Engineer: The target is the Mor transcription activator domain-containing protein from Eubacteriales.

Target sequence: MLDGIEINDLPPNQKDIAELIGFENYKKLVCNFGGNNVYIQKEDTLTKNVRNKKIVEMFNGNNYLELSKKFNLTERAIRTIITEELAVKEGEQITLFEIE

Starting minibinder: SKEEANRAFLKEIVAQAKAKAKNAKKRVAKADKKEAKIIVADLRNNLQSLIDQLEKRLAQPGQSKSFKIRAKRYIVDLRQNKEDALRYFAKKLQ

The predicted pose of the binder on its target:
Amino acid sequence: MLDGIEINDLPPNQKDIAELIGFENYKKLVCNFGGNNVYIQKEDTLTKNVRNKKIVEMFNGNNYLELSKKFNLTERAIRTIITEELAVKEGEQITLFEIE
Amino acid sequence: SKEEANRAFLKEIVAQAKAKAKNAKKRVAKADKKEAKIIVADLRNNLQSLIDQLEKRLAQPGQSKSFKIRAKRYIVDLRQNKEDALRYFAKKLQ
């Protein structure tokens, strides 16, 4: 497999990865994804998705200020997140007035 | 069943919201400025009452995930419609 190859045999950018995750785990990456491009997702993107799901789960219909304080976001940001996350499914929304 | 009761509750919220808005549109069309302000304020209070009913039911324990999502969506929608009422009737309320 990769017998006889040591971490110091790796090119510098590969060695950095192997040092971070461990050489045995690096060898698993080569085995499963070698020669392919794999995008490592930005931490902010992953954290934002988890945060937004939790905000919606904690939303009780009225607690915008509580969520603003808890997540250190403006009330406007909280309202936008809730609106976007709750608009997930096709279904009848309540529209009483056609504006324009 | 509880699921059936929740479905009926949500349908009633929508029906009442639509009925109140339709009634307000008819009444404002015939009203002077002073009367229109009263009608629109009353409409917004009625929509707030529906929001309050949704919040109260949402706070009860044992509600399904499906009901919670739908109830929260209706709360957001009704709040938007309270603001839309002001824009819709703006010419009359000036």

Analyst: All structures and binding effects here are computed, and would need confirming by experiment.

Engineer: What does glutamine in place of the binder's Ala8 do?

Analyst: It is predicted to be neutral. The starting design has no reliable binding pose, and this helix 1 glutamine finds no lasting target contact. The start remains the incumbent.

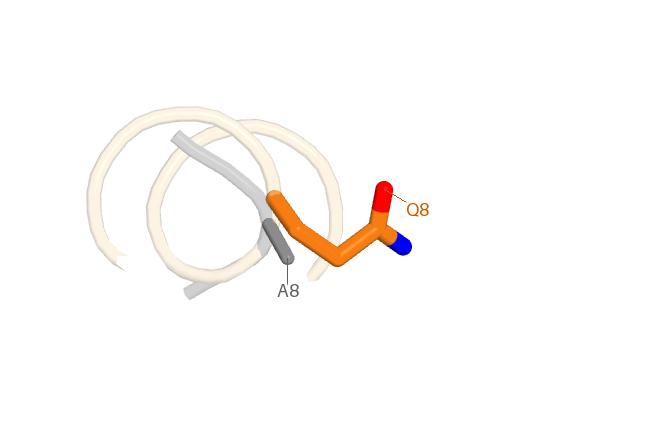
Glutamine in place of Ala8, with the old side chain gray and the new orange; target residues, otherwise blue, are too distant to appear. Throughout, dashed lines are the polar contacts of just the one model drawn; the text counts only contacts that most of the models share.

Engineer: What about arginine in place of Gln16, phenylalanine in place of Lys20 and glutamate in place of Lys56?

Analyst: Together they are expected to enhance affinity greatly, giving a new incumbent with a defined pose. On helix 1, Arg16 lies against target Phe59 and Gly61, hydrogen-bonding to Asn62 and the Gly61 backbone. Phe20 covers target Gly61 and Asn62, while Glu56, on helix 2, makes no stable contact.

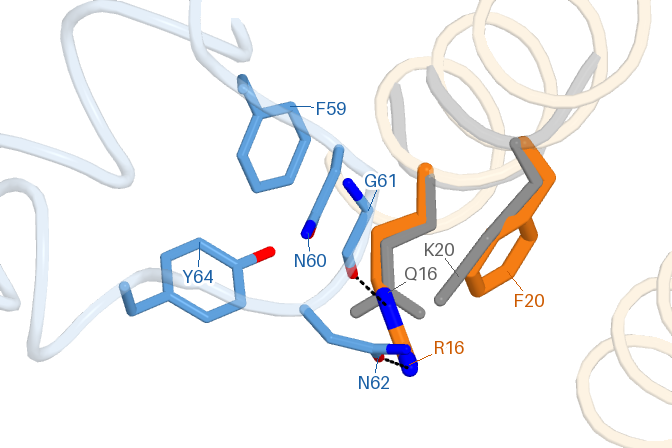
Arginine and phenylalanine in place of Gln16 and Lys20 near target Phe59, Gly61 and Asn62, with the old binder overlaid on the new pose.

Engineer: And alanines in place of Lys11 and Ser66?

Analyst: The pair is computed to be favorable and is carried forward. Ala11 still touches target Thr83 but gives up lysine's salt bridge to Glu84. Position 66, on helix 3, has no persistent contact either way, so the contacts don't explain the gain.

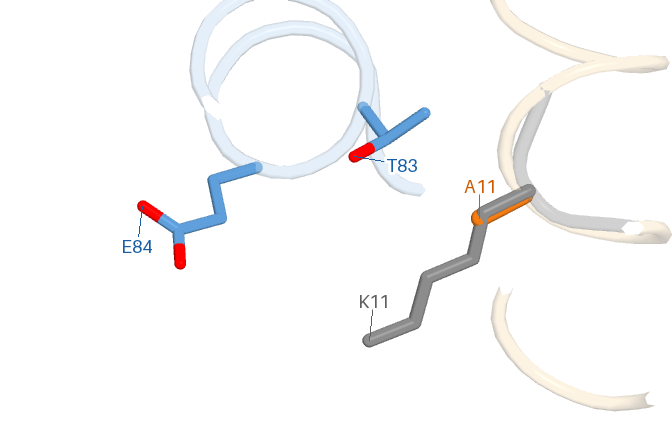
Alanine in place of Lys11, beside target Thr83 and Glu84.

Engineer: How does glycine in place of Pro61 fare?

Analyst: It is predicted to be neutral, so the incumbent stays. Neither loop residue engages the target, although contacts appear elsewhere, including binder Arg73 against target Gln93.

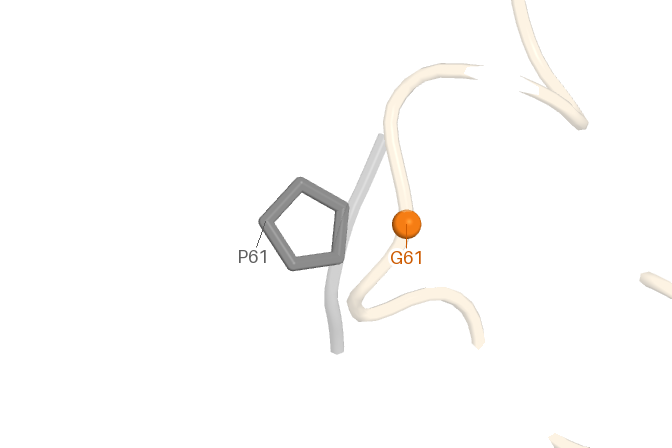
Glycine in place of Pro61, with no target residue near enough to show.

Engineer: Leucine in place of Val14, with aspartate in place of Leu47?

Analyst: This variant is much less likely to bind, by the model, and has no reliable pose. In the incumbent, Val14 meets target Val88 and Ile94, and Leu47 meets target Leu96. Crowding at 14 or a charge beside nonpolar Leu96 could be responsible.

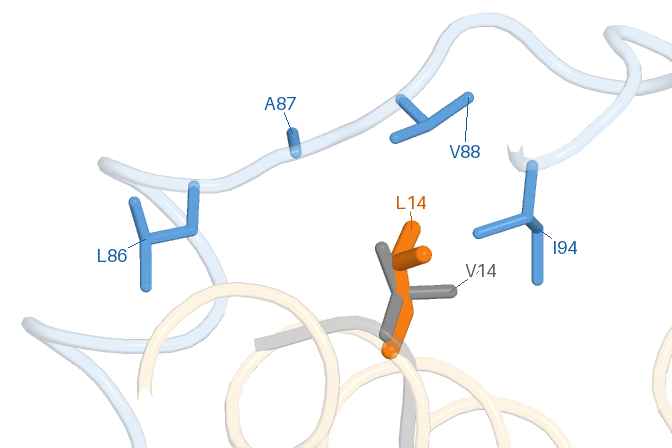
Leucine in place of Val14, near target Val88 and Ile94.

Engineer: What happens with methionine in place of Arg16?

Analyst: It is predicted to be strongly deleterious. Methionine still touches target Gly61 but loses Phe59 and both hydrogen bonds, and neighboring helix 1 contacts also go. This target loop apparently needs arginine's hydrogen-bond donors as well as its length.

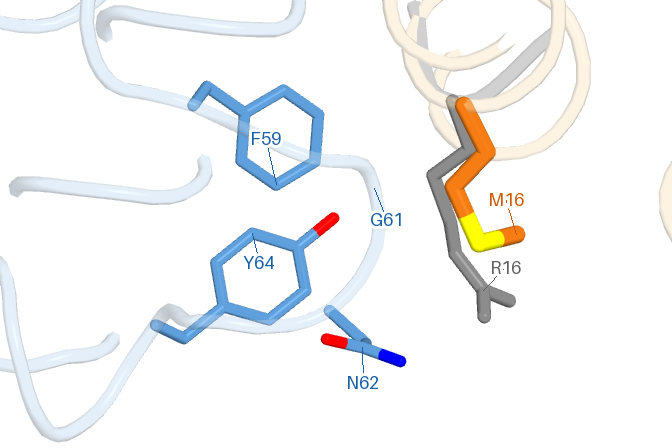
Methionine in place of Arg16, near target Phe59, Gly61 and Asn62.

Engineer: And restoring lysines in place of Phe20 and Glu56?

Analyst: That is expected to reduce affinity sharply. Lys20 loses the ring's contacts with target Asn60, Gly61 and Asn62, and the pose shifts, bringing helix 3 against that loop. Position 56 has no lasting contact either way, making the lost ring the likelier cause.

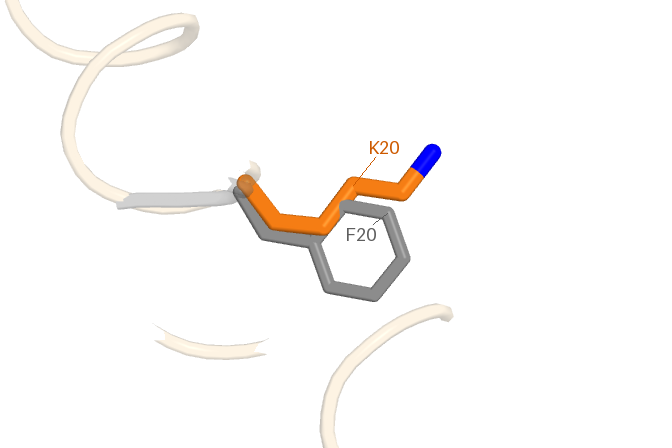
Lysine in place of Phe20, with the old binder overlaid on the new pose and no target residue near enough to show.

Engineer: Valine in place of Glu12, leucine in place of Arg16 and tryptophan in place of Tyr88?

Analyst: The combination is computed to be highly unfavorable, with no dependable pose. It removes Glu12's salt bridge to target Arg79 and hydrogen bond to Tyr64, along with Arg16's hydrogen bonds. It also enlarges the ring facing target Phe97 and Ile99. Any of these could contribute.

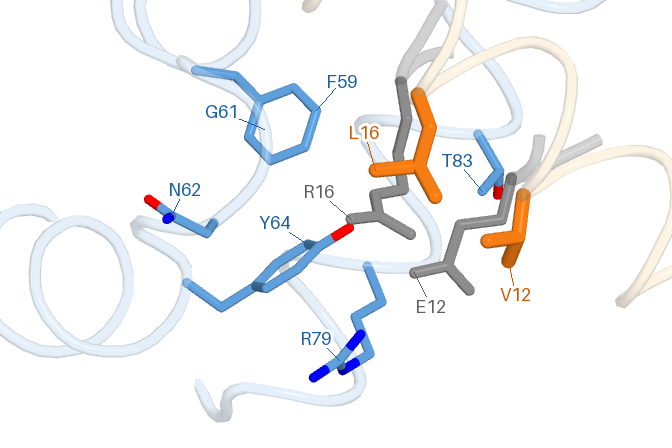
Valine and leucine in place of Glu12 and Arg16, near target Asn62, Tyr64 and Arg79.

Engineer: What does tyrosine in place of Lys18 do?

Analyst: Predicted affinity is about unchanged, and the incumbent stands. The hydrogen bond moves from the backbone of target Leu86 to that of Thr95, and the ring lies along Ile94, Thr95 and Leu96. Binder Ala15 loses target Ile82 and Thr83, so gains and losses may cancel.

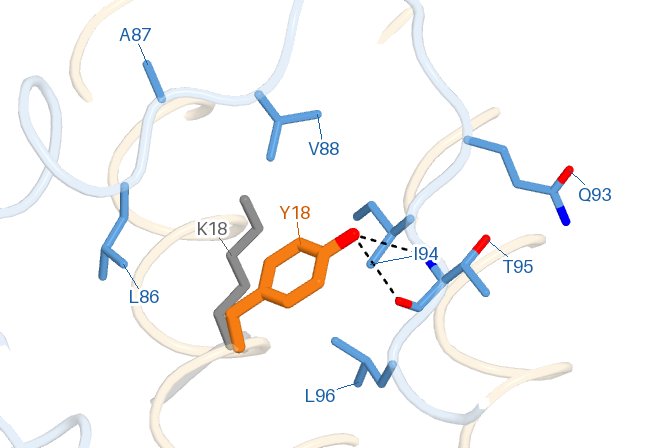
Tyrosine in place of Lys18, near target Leu86, Ile94, Thr95 and Leu96.

Engineer: Lysine in place of Glu12, glycine in place of Ala15 and tyrosine in place of Leu78?

Analyst: By the model, binding becomes far less likely, and no clear pose emerges. Lysine could repel target Arg79. Glycine removes the methyl resting on target Ile82, Thr83 and Leu86, and may loosen the helix. Leu78 only grazes target Ile94, leaving tyrosine's role unclear.

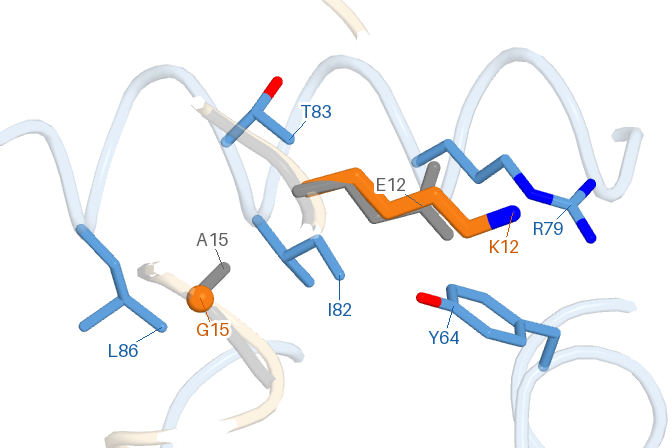
Lysine and glycine in place of Glu12 and Ala15, overlaid on the earlier pose near target Arg79, Ile82, Thr83 and Leu86.

Engineer: Suppose tyrosine in place of Lys18 returns, with arginine in place of Asn46 and asparagine in place of Tyr74?

Analyst: That is predicted to be deleterious. Tyr18 sits much as it does alone, where it is neutral, which points to its companions. Arg46 merely brushes target Asn62, while Asn74 still meets target Ile94 but offers less nonpolar surface than tyrosine.

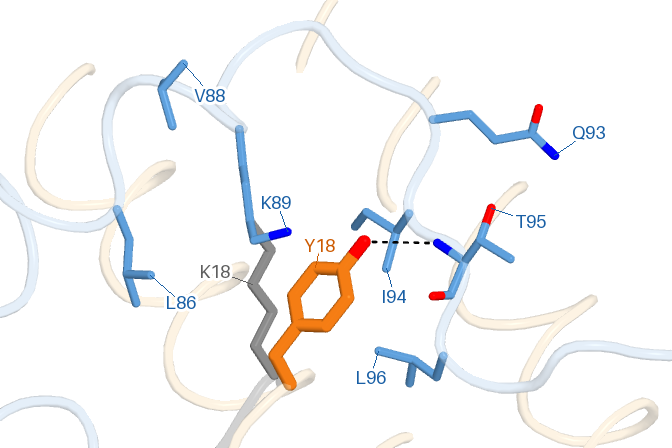
Tyrosine in place of Lys18, near target Lys89, Ile94, Thr95 and Leu96.

Engineer: How about arginine in place of Ala17 and isoleucine in place of Ala85?

Analyst: A large drop in affinity is expected. Position 17 still touches target Leu96, and 85 still touches target Phe97, but binder Arg16, Lys18 and Lys22 each lose a contact. The added bulk may disturb how helix 1 sits.

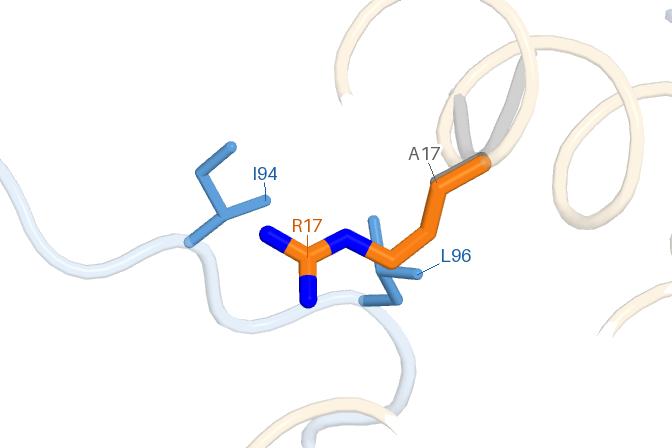
Arginine in place of Ala17, beside target Ile94 and Leu96.

Engineer: And tryptophan in place of Ala85, alone?

Analyst: It is computed to be strongly unfavorable. Tryptophan keeps target Phe97 and adds packing and a backbone hydrogen bond at Leu96. However, binder Ala21 loses both residues, and Lys25 loses its bond to the same backbone. The large ring seems to displace its neighbors.

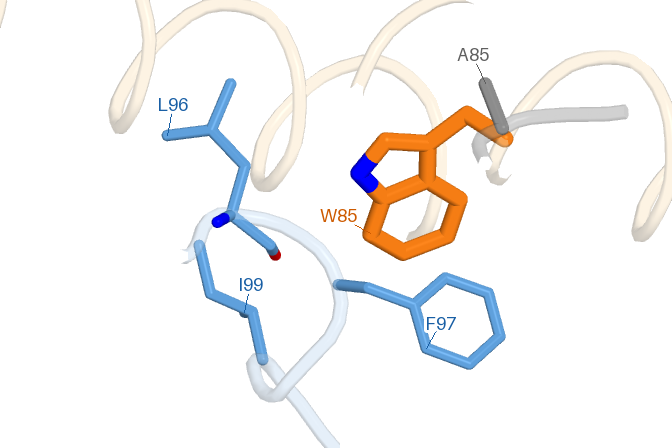
Tryptophan in place of Ala85, near target Leu96, Phe97 and Ile99.

Engineer: Phenylalanine in place of Leu43, with glutamate in place of Asp77?

Analyst: This trial is predicted to be neutral, and neither substitution is kept. Phe43 preserves the contact with target Phe97. Glu77 still touches target Gln93 and bonds to the Ile94 backbone, though its packing against Ile94 goes. Similar chemistry probably explains the tolerance.

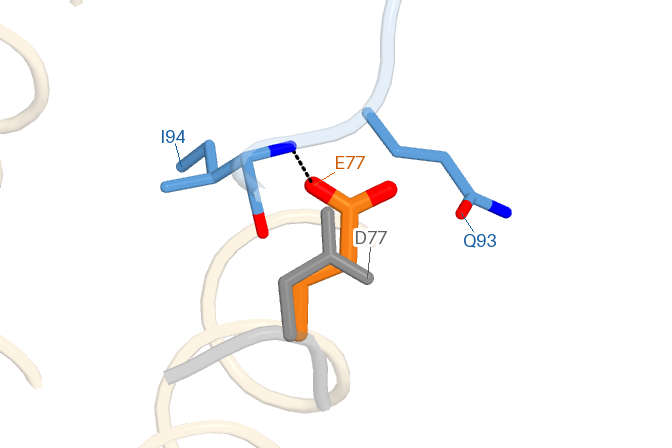
Glutamate in place of Asp77, beside target Gln93 and Ile94.

Engineer: What about serine in place of Val14?

Analyst: It is predicted to be beneficial and joins the incumbent. Serine stays against target Val88 and Ile94 and adds a hydrogen bond to the Val88 backbone, which valine's side chain cannot make. Binder Arg70, Tyr74 and Leu78 also gain contacts along that target loop, suggesting a closer fit that outweighs losses at Arg16 and Lys22.

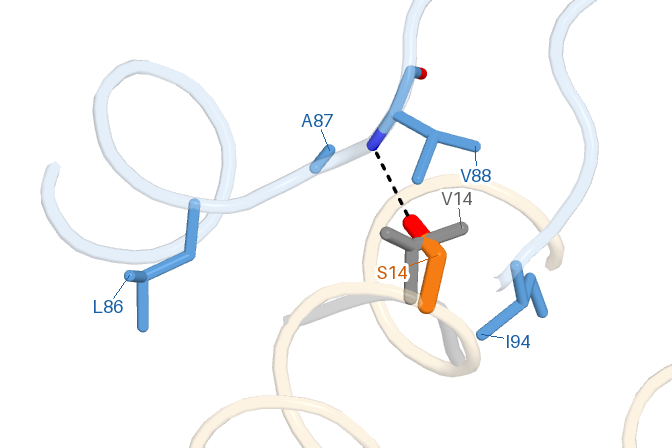
Serine in place of Val14, near target Val88 and Ile94.

Engineer: Tryptophan in place of Glu12, glycine in place of Ser14 and tyrosine in place of Ala19?

Analyst: These are expected to reduce affinity greatly, leaving no trustworthy pose. The side chains that bond to target Tyr64, Arg79 and Val88 are gone, and tyrosine may crowd target Phe59, where alanine fits. Their separate effects are unresolved.

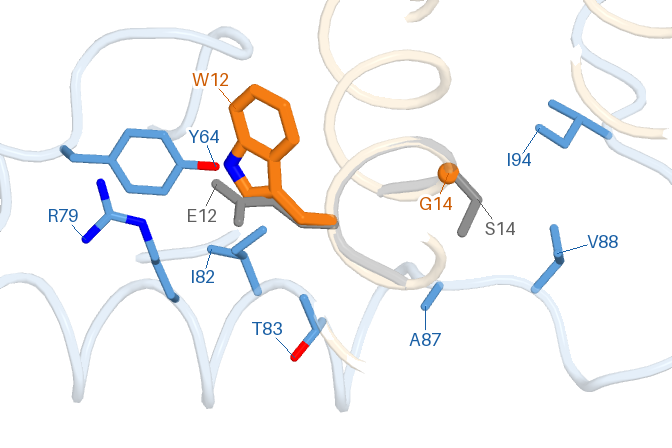
Tryptophan and glycine in place of Glu12 and Ser14, overlaid on the earlier pose near target Tyr64, Arg79 and Val88.

Engineer: Which design is best overall?

Analyst: The one carrying Ala11, Ser14, Arg16, Phe20, Glu56 and Ala66. It has a confidently modelled interface and is predicted to be far more likely to bind than the start.

Final sequence: SKEEANRAFLAEISARAKAFAKNAKKRVAKADKKEAKIIVADLRNNLQSLIDQLEERLAQPGQSKAFKIRAKRYIVDLRQNKEDALRYFAKKLQ

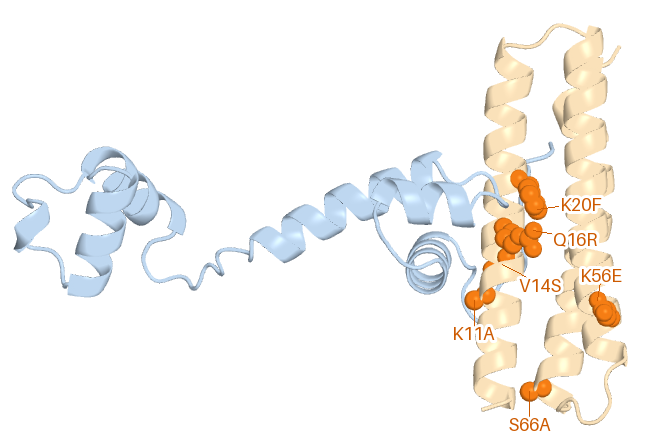
The final complex, with the target pale blue, the binder pale orange and side chains differing from the start as orange spheres.

Engineer: What does this target want from a binder?

Analyst: The predictions favor a helix 1 with arginine at 16 and an aromatic ring at 20 against the target's Phe59 to Asn62 loop. They favor a small hydrogen-bonding serine at 14 for the target's Val88 backbone, and probably an acid at 12 for target Arg79 and Tyr64, though that position never changes alone.

Along the target's Ile94 to Ile99 stretch, the favored design supplies nonpolar surface from Leu43, Leu47, Tyr74, Tyr88 and Phe89, while its Lys25, Asp77 and Asn81 hydrogen-bond to the target backbone. Alanines at 15, 17, 19, 21 and 85 appear to allow close approach.

The predictions argue most directly against bulk at 85 and loss of hydrogen bonding at 16. Combined substitutions also caution against lysine at 12 or 20, charge at 47 and glycine within helix 1.